Designing a minibinder against a MoaD/ThiS family protein

The target is a MoaD/ThiS family protein from a Deltaproteobacteria bacterium.

Target sequence: MARVRVKLAGMIERRMVNQVYEEELEKELRLKELFERLDKKGGRSKRYFKQMLKLPIQPVLLINGEQSDLPEALEKVVKDGDEIALLMPMAGG

Starting minibinder: PTVEEVRKEHLGMLDFLYDIAGHIPPLKKLREKYRKMLLESNDIEEIKEIGAVFSYEVIAEIHRANQ

A model of the two together, with the target as the first chain:
């Protein structure tokens, strides 16, 4: 079982978003699968991870304080104690 | 929304971003600068512009730290 924290920050569809998610994972998940799980909890209008990853300007992904390259990092297996952040600037465009 | 509501929202975002990336040394100094600018502004559009600026600078400093 892995305990992970995910932080999301930025501007999505002209709305300021700052969210913290704390999850306990019963099985190994890739980062993409974790983001999909978190989006399902938010409902249709709050699929923030999907929306951020579709943008023409790539968000910044931090894993334990270090930047990881997208889209490649989405295939990484999430480990116990991971701190994950997905960031976008507040002005879109 | 009122000026105070917008300011509080942007101060909250500043703190949120610094909880994520504040370990990067240039950003420590910039946090105080932007906090002061947000506290001194009484114009909603200026507050939004300050927010855009600090969010872009956080992103830029993350990129520099990882080169």
């Amino acid at each position: 079982m892995a305990r992970v924290r995910v932080k999301l920050a930025g501007m999505i569809e002209r709305r300021m978003v700052n969210q913290v998610y704390e999850e306990e994972l019963e099985k190994e998940l890739r980062l993409k699968e974790l983001f999909e799980r978190l989006d399902k909890k938010g409902g249709r209008s709050k699929r923030y991870f999907k929306q951020m990853l579709k943008l023409p300007i790539q968000p910044v992904l931090l894993i334990n304080g270090e930047q990881s390259d997208l889209p490649e990092a989405l295939e990484k297996v999430v480990k116990d104690g991971d701190e994950i952040a997905l960031l976008m600037p507040m002005a879109g465009g | 929304p009122t000026v105070e509501e917008v300011r509080k929202e942007h101060l909250g975002m500043l703190d949120f971003l610094y909880d994520i990336a504040g370990h990067i040394p240039p950003l420590k100094k910039l946090r105080e600068k932007y906090r002061k600018m947000l506290l001194e502004s009484n114009d909603i559009e200026e507050i939004k512009e300050i927010g855009a600026v600090f969010s872009y600078e956080v992103i830029a400093e993350i990129h520099r730290a990882n080169q």

All structures and effects on binding described here, however plausible, are computed rather than measured.

The first variant carries Y56F and I62A in the binder's third helix, and it ranks worse than the starting design. Phenylalanine keeps the tyrosine's contact with target P89 but loses A91, while alanine reaches target V60 but no longer L62. Binder N66 also loses its hydrogen bond to the backbone of target Q67. Thinner packing is a likely cause, though either replacement could be responsible.

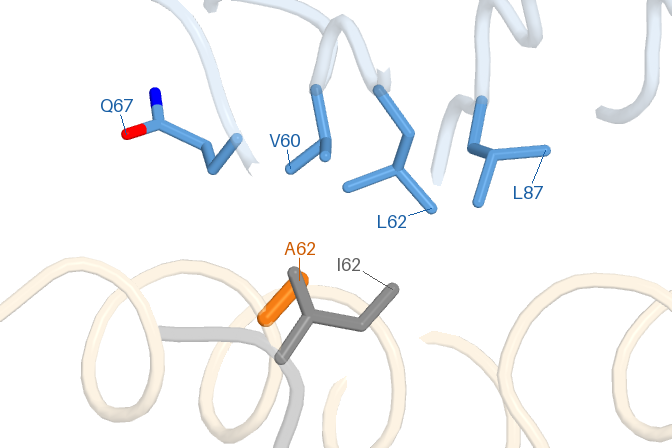
I62A beside target V60, L62 and L87, with the old side chain in gray, the new one in orange and target residues in blue. These views use one predicted model apiece and draw its polar contacts as dashes; the text goes by what most predictions agree on, which may be fewer bonds.

F16D with D19W, both in helix 1, is predicted to impair binding severely. Binder F16 normally lies across target strand residues K7, A9, N18, Q19 and V20, whereas binder D19 only grazes K7. The variant has no reliable bound structure, but trading a broad aromatic ring for a small charged group probably removes important packing.

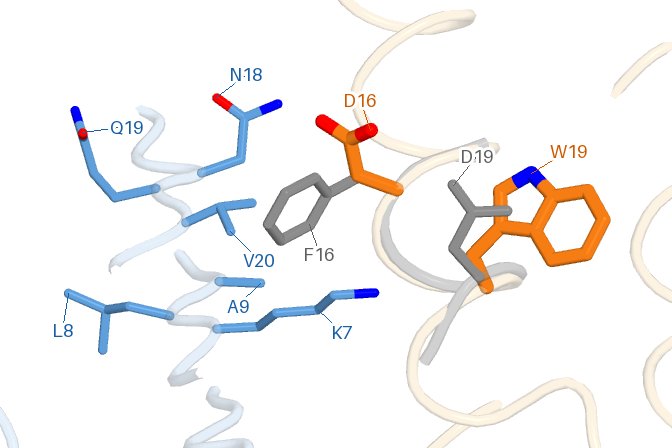
F16D and D19W, overlaid on the starting pose, near target K7, A9, N18 and V20.

The pair D19N and I20D ranks far worse too. Binder I20 rests against target K7, A85 and L87, a largely nonpolar patch where aspartate would shed water at considerable cost. That explanation is an inference, since this variant cannot be placed on the target with confidence.

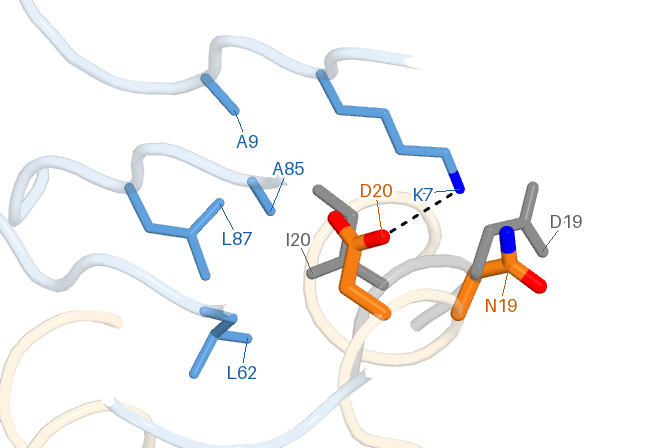
I20D and D19N with target K7, A85 and L87.

A variant with M13Q and I62L is expected to be a much weaker binder. Glutamine keeps the methionine's contacts with target M16 and M90 and forms a hydrogen bond to N18, while leucine loses touch with target L62. Elsewhere, binder D19 gains a salt bridge to target K7, but binder H63 loses its hydrogen bond to target Q67. The new polar contacts apparently do not repay the losses.

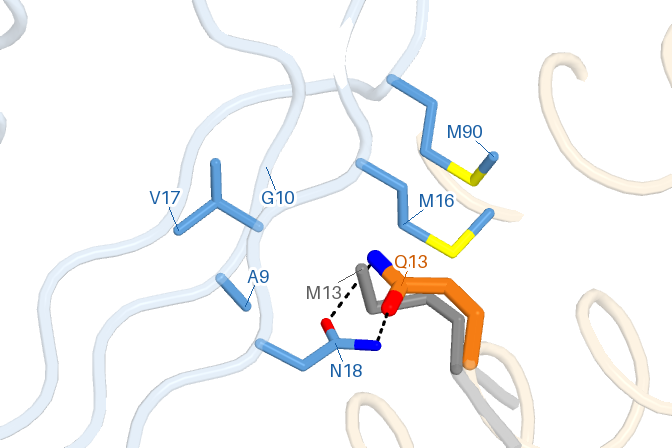
M13Q among target M16, N18 and M90.

Combining M13S with N66G is predicted to improve binding, and this variant becomes the incumbent, the design on which further replacements are made. Serine retains target M16 but gives up N18 and M90. Glycine, near the binder's C terminus, drops the hydrogen bond to the backbone of target Q67. The salt bridge from binder D19 to target K7 appears again, but with so much contact lost, the interface does not readily explain the gain.

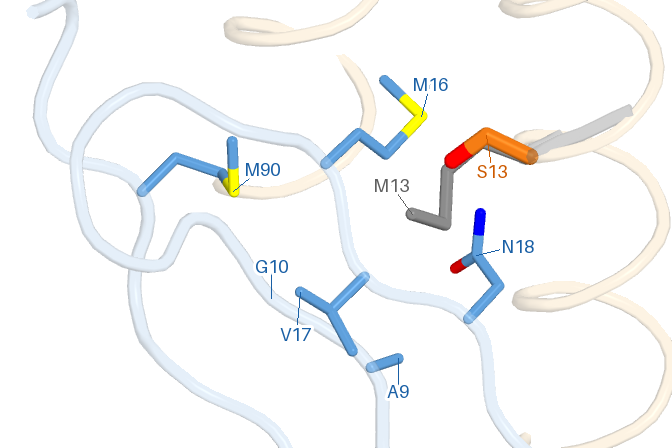
M13S facing target M16, N18 and M90.

Next come S13M and G22K, which together are expected to help. The restored methionine again spans target M16, N18 and M90, while the lysine sits in a binder loop with no lasting target contact. Fuller packing at position 13 is a plausible reason, although an indirect contribution from lysine cannot be excluded. The new incumbent differs from the start by G22K and N66G.

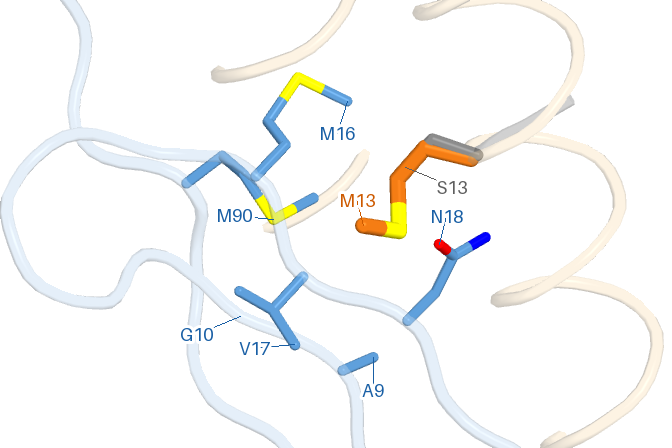
S13M alongside target M16, N18 and M90.

F16T paired with S55Y ranks far below the incumbent. Threonine forms a hydrogen bond to target N18 but abandons the rest of the ring's footprint. In helix 3, tyrosine exchanges the serine's hydrogen bond to the backbone of target M90 for bonds to the backbones of A9 and M88. Binder Y56 and I59 both lose target P89, suggesting that the larger residue displaces its neighbors.

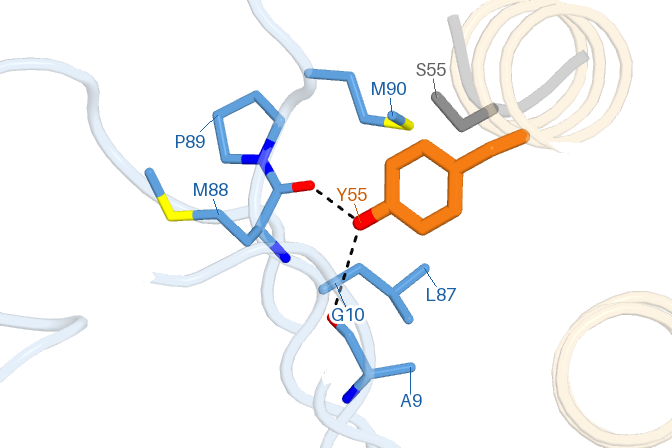
S55Y with target A9, G10, M88, P89 and M90.

Making M13T and F16I together is expected to hurt badly. The original residues cover adjoining parts of the target and meet at its N18, and no dependable pose emerges without them. Both newcomers branch close to the backbone, which suits a helix less well. Isoleucine, though hydrophobic, may also be a poor substitute for a flat ring.

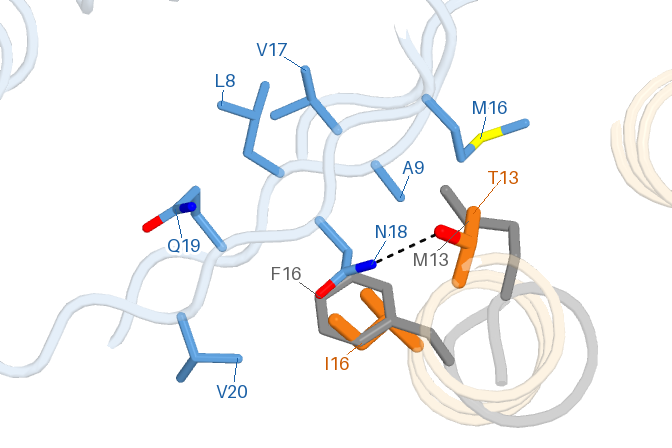
F16I and M13T near target A9, M16, N18 and V20.

The variant bearing A52L and H63T is expected to be a weaker binder. Leucine adds target M90 to the alanine's contact with A91, but threonine scarcely reaches target Q67, the histidine's hydrogen-bonding partner. The loss of that bond may outweigh the added packing earlier in helix 3.

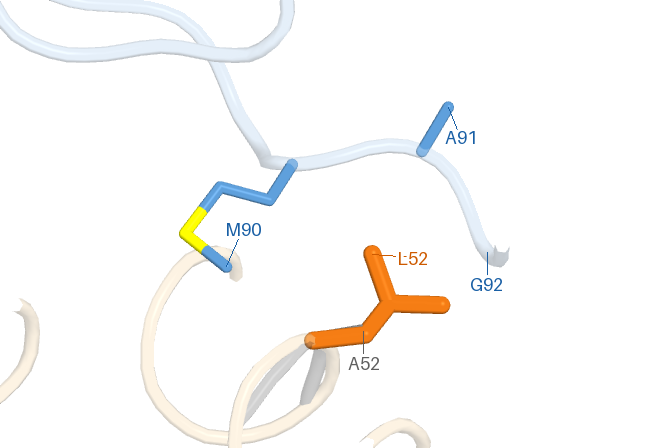
A52L beside target M90, A91 and G92.

H10S with Y56F is predicted to impair binding. Binder H10 leans on target M16, which the shorter serine only brushes. At position 56, either aromatic ring contacts target P89. The visible loss therefore points toward position 10, although both variants containing Y56F rank worse, so the tyrosine hydroxyl may matter as well.

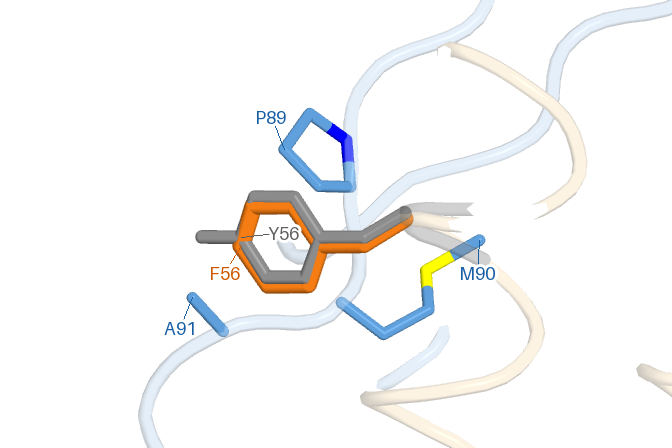
Y56F next to target P89, M90 and A91.

With A52S and I62L, the design ranks worse. Serine trades packing against target A91 for a hydrogen bond to the backbone of M90. The new leucine touches target L62 and L87, where the incumbent's isoleucine touches only L62. These contacts look no poorer and leave the decline unexplained.

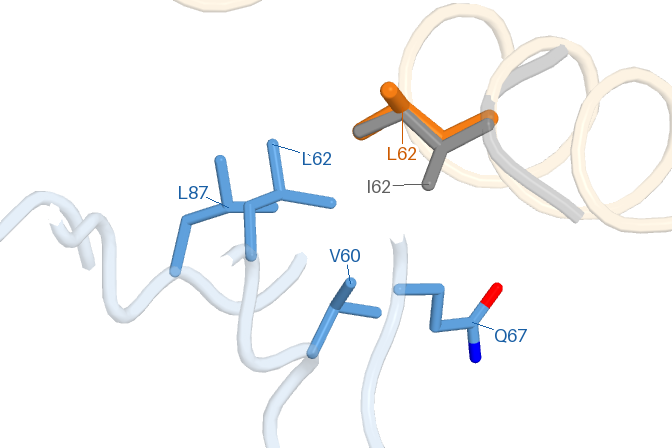
I62L amid target V60, L62, Q67 and L87.

E9P and S55A are expected to hurt considerably. Proline nearly loses the glutamate's contact with target M16 and, lacking a backbone amide hydrogen, may distort helix 1. Alanine has no hydroxyl to bond with the backbone of target M90, and it loses P89 too. Binder I20, Y56 and I59 also shed contacts, so the disturbance spans both binding helices.

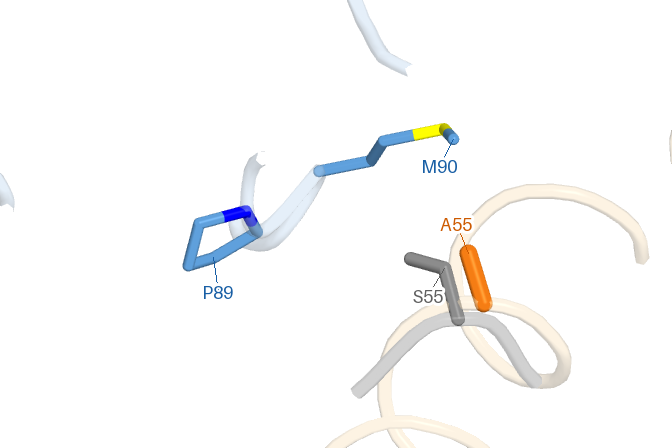
S55A with target P89 and M90.

The combination of E49N and I62Y ranks far worse. Asparagine loses only a glancing contact with target G92, and tyrosine meets target L62 just as isoleucine does. The contacts do not account for so large a drop; an awkward fit for the ring or the loss of a charge on helix 3 might contribute.

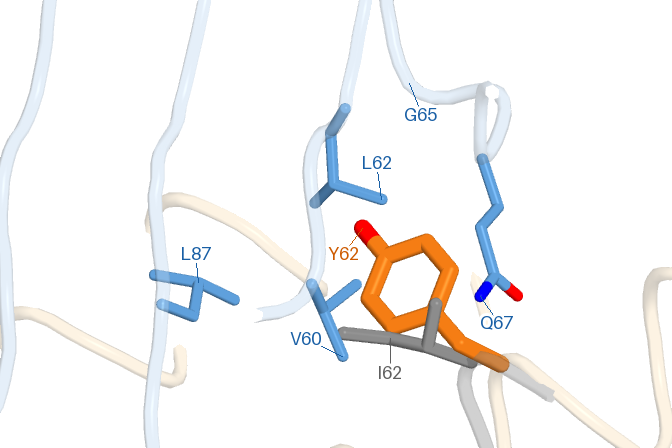
I62Y near target V60, L62, G65 and Q67.

Introducing F16N and Y56D is predicted to impair binding greatly. Like threonine before it, asparagine at position 16 bonds to target N18 and leaves the surrounding strand surface uncovered. Aspartate leaves target P89 and bonds to the backbone of M90, while binder S55 loses its own bond there and binder H63 loses its bond to target Q67. New hydrogen bonds again seem a poor exchange for aromatic packing.

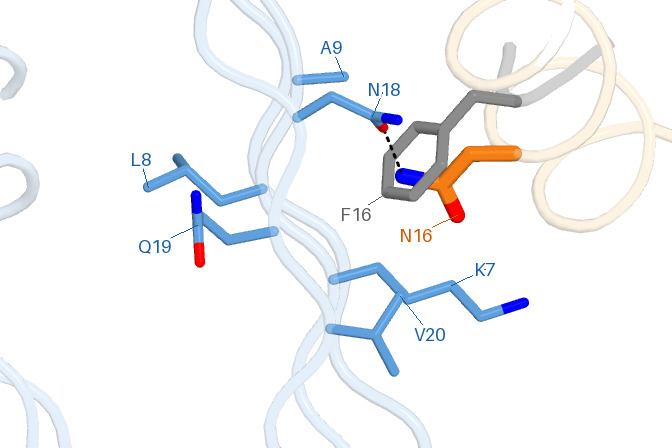
F16N over target K7, A9, N18 and V20.

H10V plus H63W is expected to give a far weaker binder. Valine no longer holds target M16, and tryptophan, despite its size, only skims target Q67 and makes no hydrogen bond to it. Binder M13, F16 and I20 each lose some packing too, which suggests that helix 1 sits less snugly.

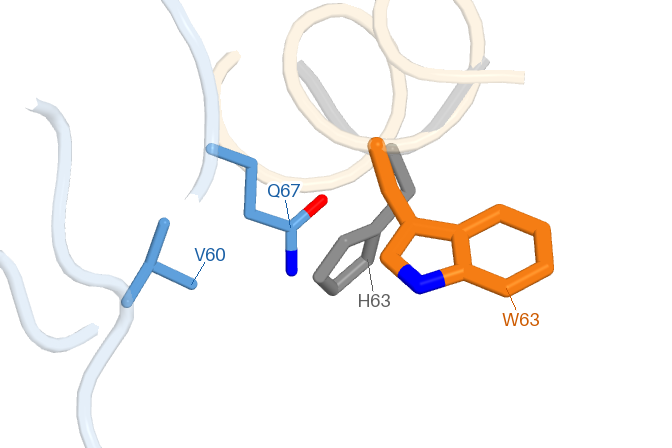
H63W beside target V60 and Q67.

The L17F and S55M variant ranks much worse. In the incumbent, L17 lightly touches target A9 and M90, and binder S55 bonds to the backbone of that same M90. Enlarging both residues could crowd this spot while removing the bonding hydroxyl, but there is no trustworthy pose to confirm it.

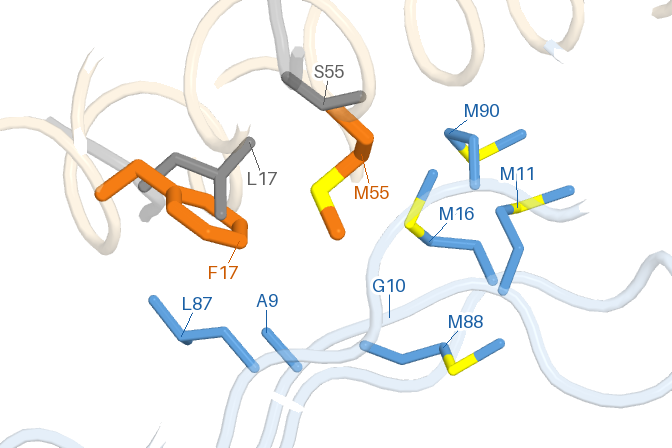
S55M and L17F around target A9, M88 and M90.

S55Y returns, now with E9D, and the pair is expected to hurt. The shorter aspartate hardly reaches target M16. Tyrosine again bonds to the backbones of target A9 and M88, and again binder Y56 loses target P89 and binder I59 loses target M88. The penalty is smaller than with F16T as the partner, consistent with binder F16 mattering more than E9.

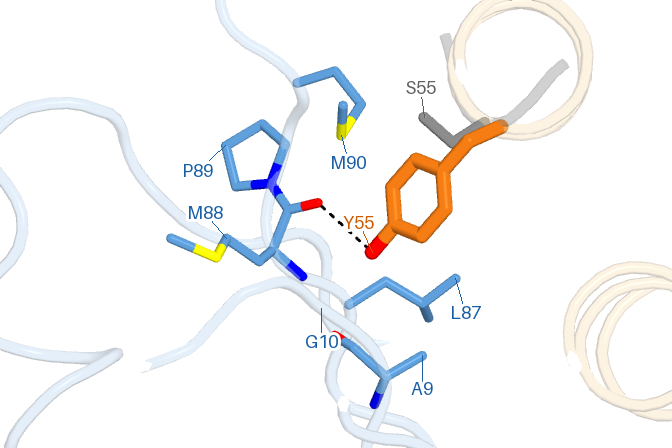
S55Y among target A9, G10, M88 and M90.

L27M together with G51L is predicted to improve binding, and both pass into the new incumbent. The glycine in helix 3 makes no stable target contact, whereas leucine reaches target M16 and M90, two flexible, nonpolar side chains well suited to it. Position 27, in helix 2, has no steady contact before or after. The leucine is thus the likelier contributor, although it is never tested alone.

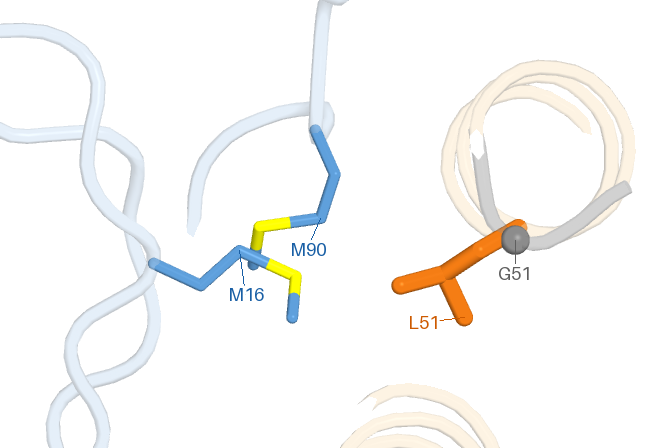
G51L with target M16 and M90.

A variant with I20V and I62W is expected to be a much weaker binder. The incumbent's I20 contacts target K7, A85 and L87, and its I62 contacts target V60, L62, Q67 and L87. Valine may underfill one side of this shared patch while tryptophan overfills the other, but the bound arrangement is too uncertain to tell.

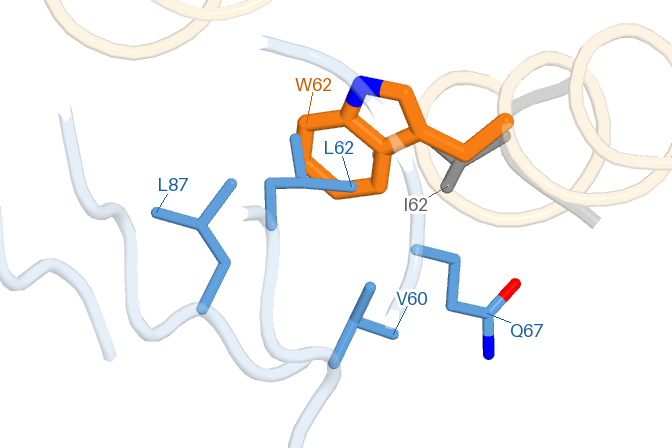
I62W facing target V60, L62, Q67 and L87.

The best design overall is the incumbent carrying G22K, L27M, G51L and N66G. It ranks far better than the start, and its interface is predicted with confidence.

Final minibinder: PTVEEVRKEHLGMLDFLYDIAKHIPPMKKLREKYRKMLLESNDIEEIKEILAVFSYEVIAEIHRAGQ

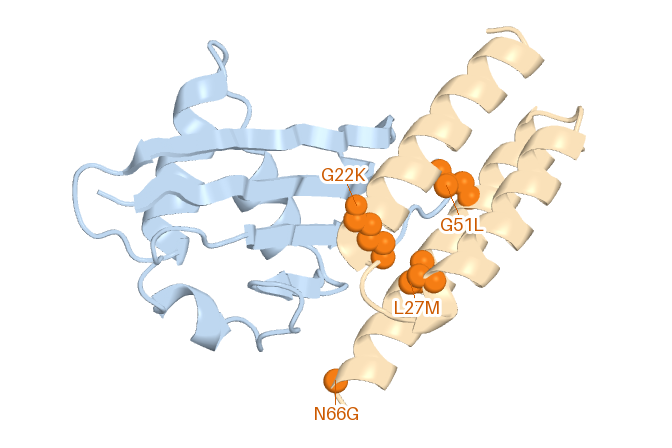
The final complex, with the target in pale blue, the binder in pale orange and side chains that differ from the start as orange spheres.

The predictions favor a binder that covers the target's strands and C-terminal loop with closely fitted, mostly nonpolar side chains. On helix 1, that means an aromatic F16 across target K7, A9 and N18 through V20, and a medium-sized aliphatic I20 against target A85 and L87. The target's M16 and M90 suit hydrophobic partners such as binder M13 and L51, although serine at 13 is tolerated in one improved variant. Binder E9 and H10 are long enough to flank target M16. On helix 3, Y56 covers target P89, while binder I59 and I62 fill the patch around target V60 and L87.

The favored polar contacts are specific: a small S55 bonding to the backbone of target M90, binder H63 to target Q67, binder H23 to the backbone of target G65, and binder D19 pairing with target K7. The predictions disfavor small or polar residues at binder position 16, acidic ones at 20 or 56, bulky ones at 55 or 62, and new hydrogen bonds gained at the expense of packing. Because every variant changes two residues, these preferences describe patterns across pairs rather than the effect of any single replacement.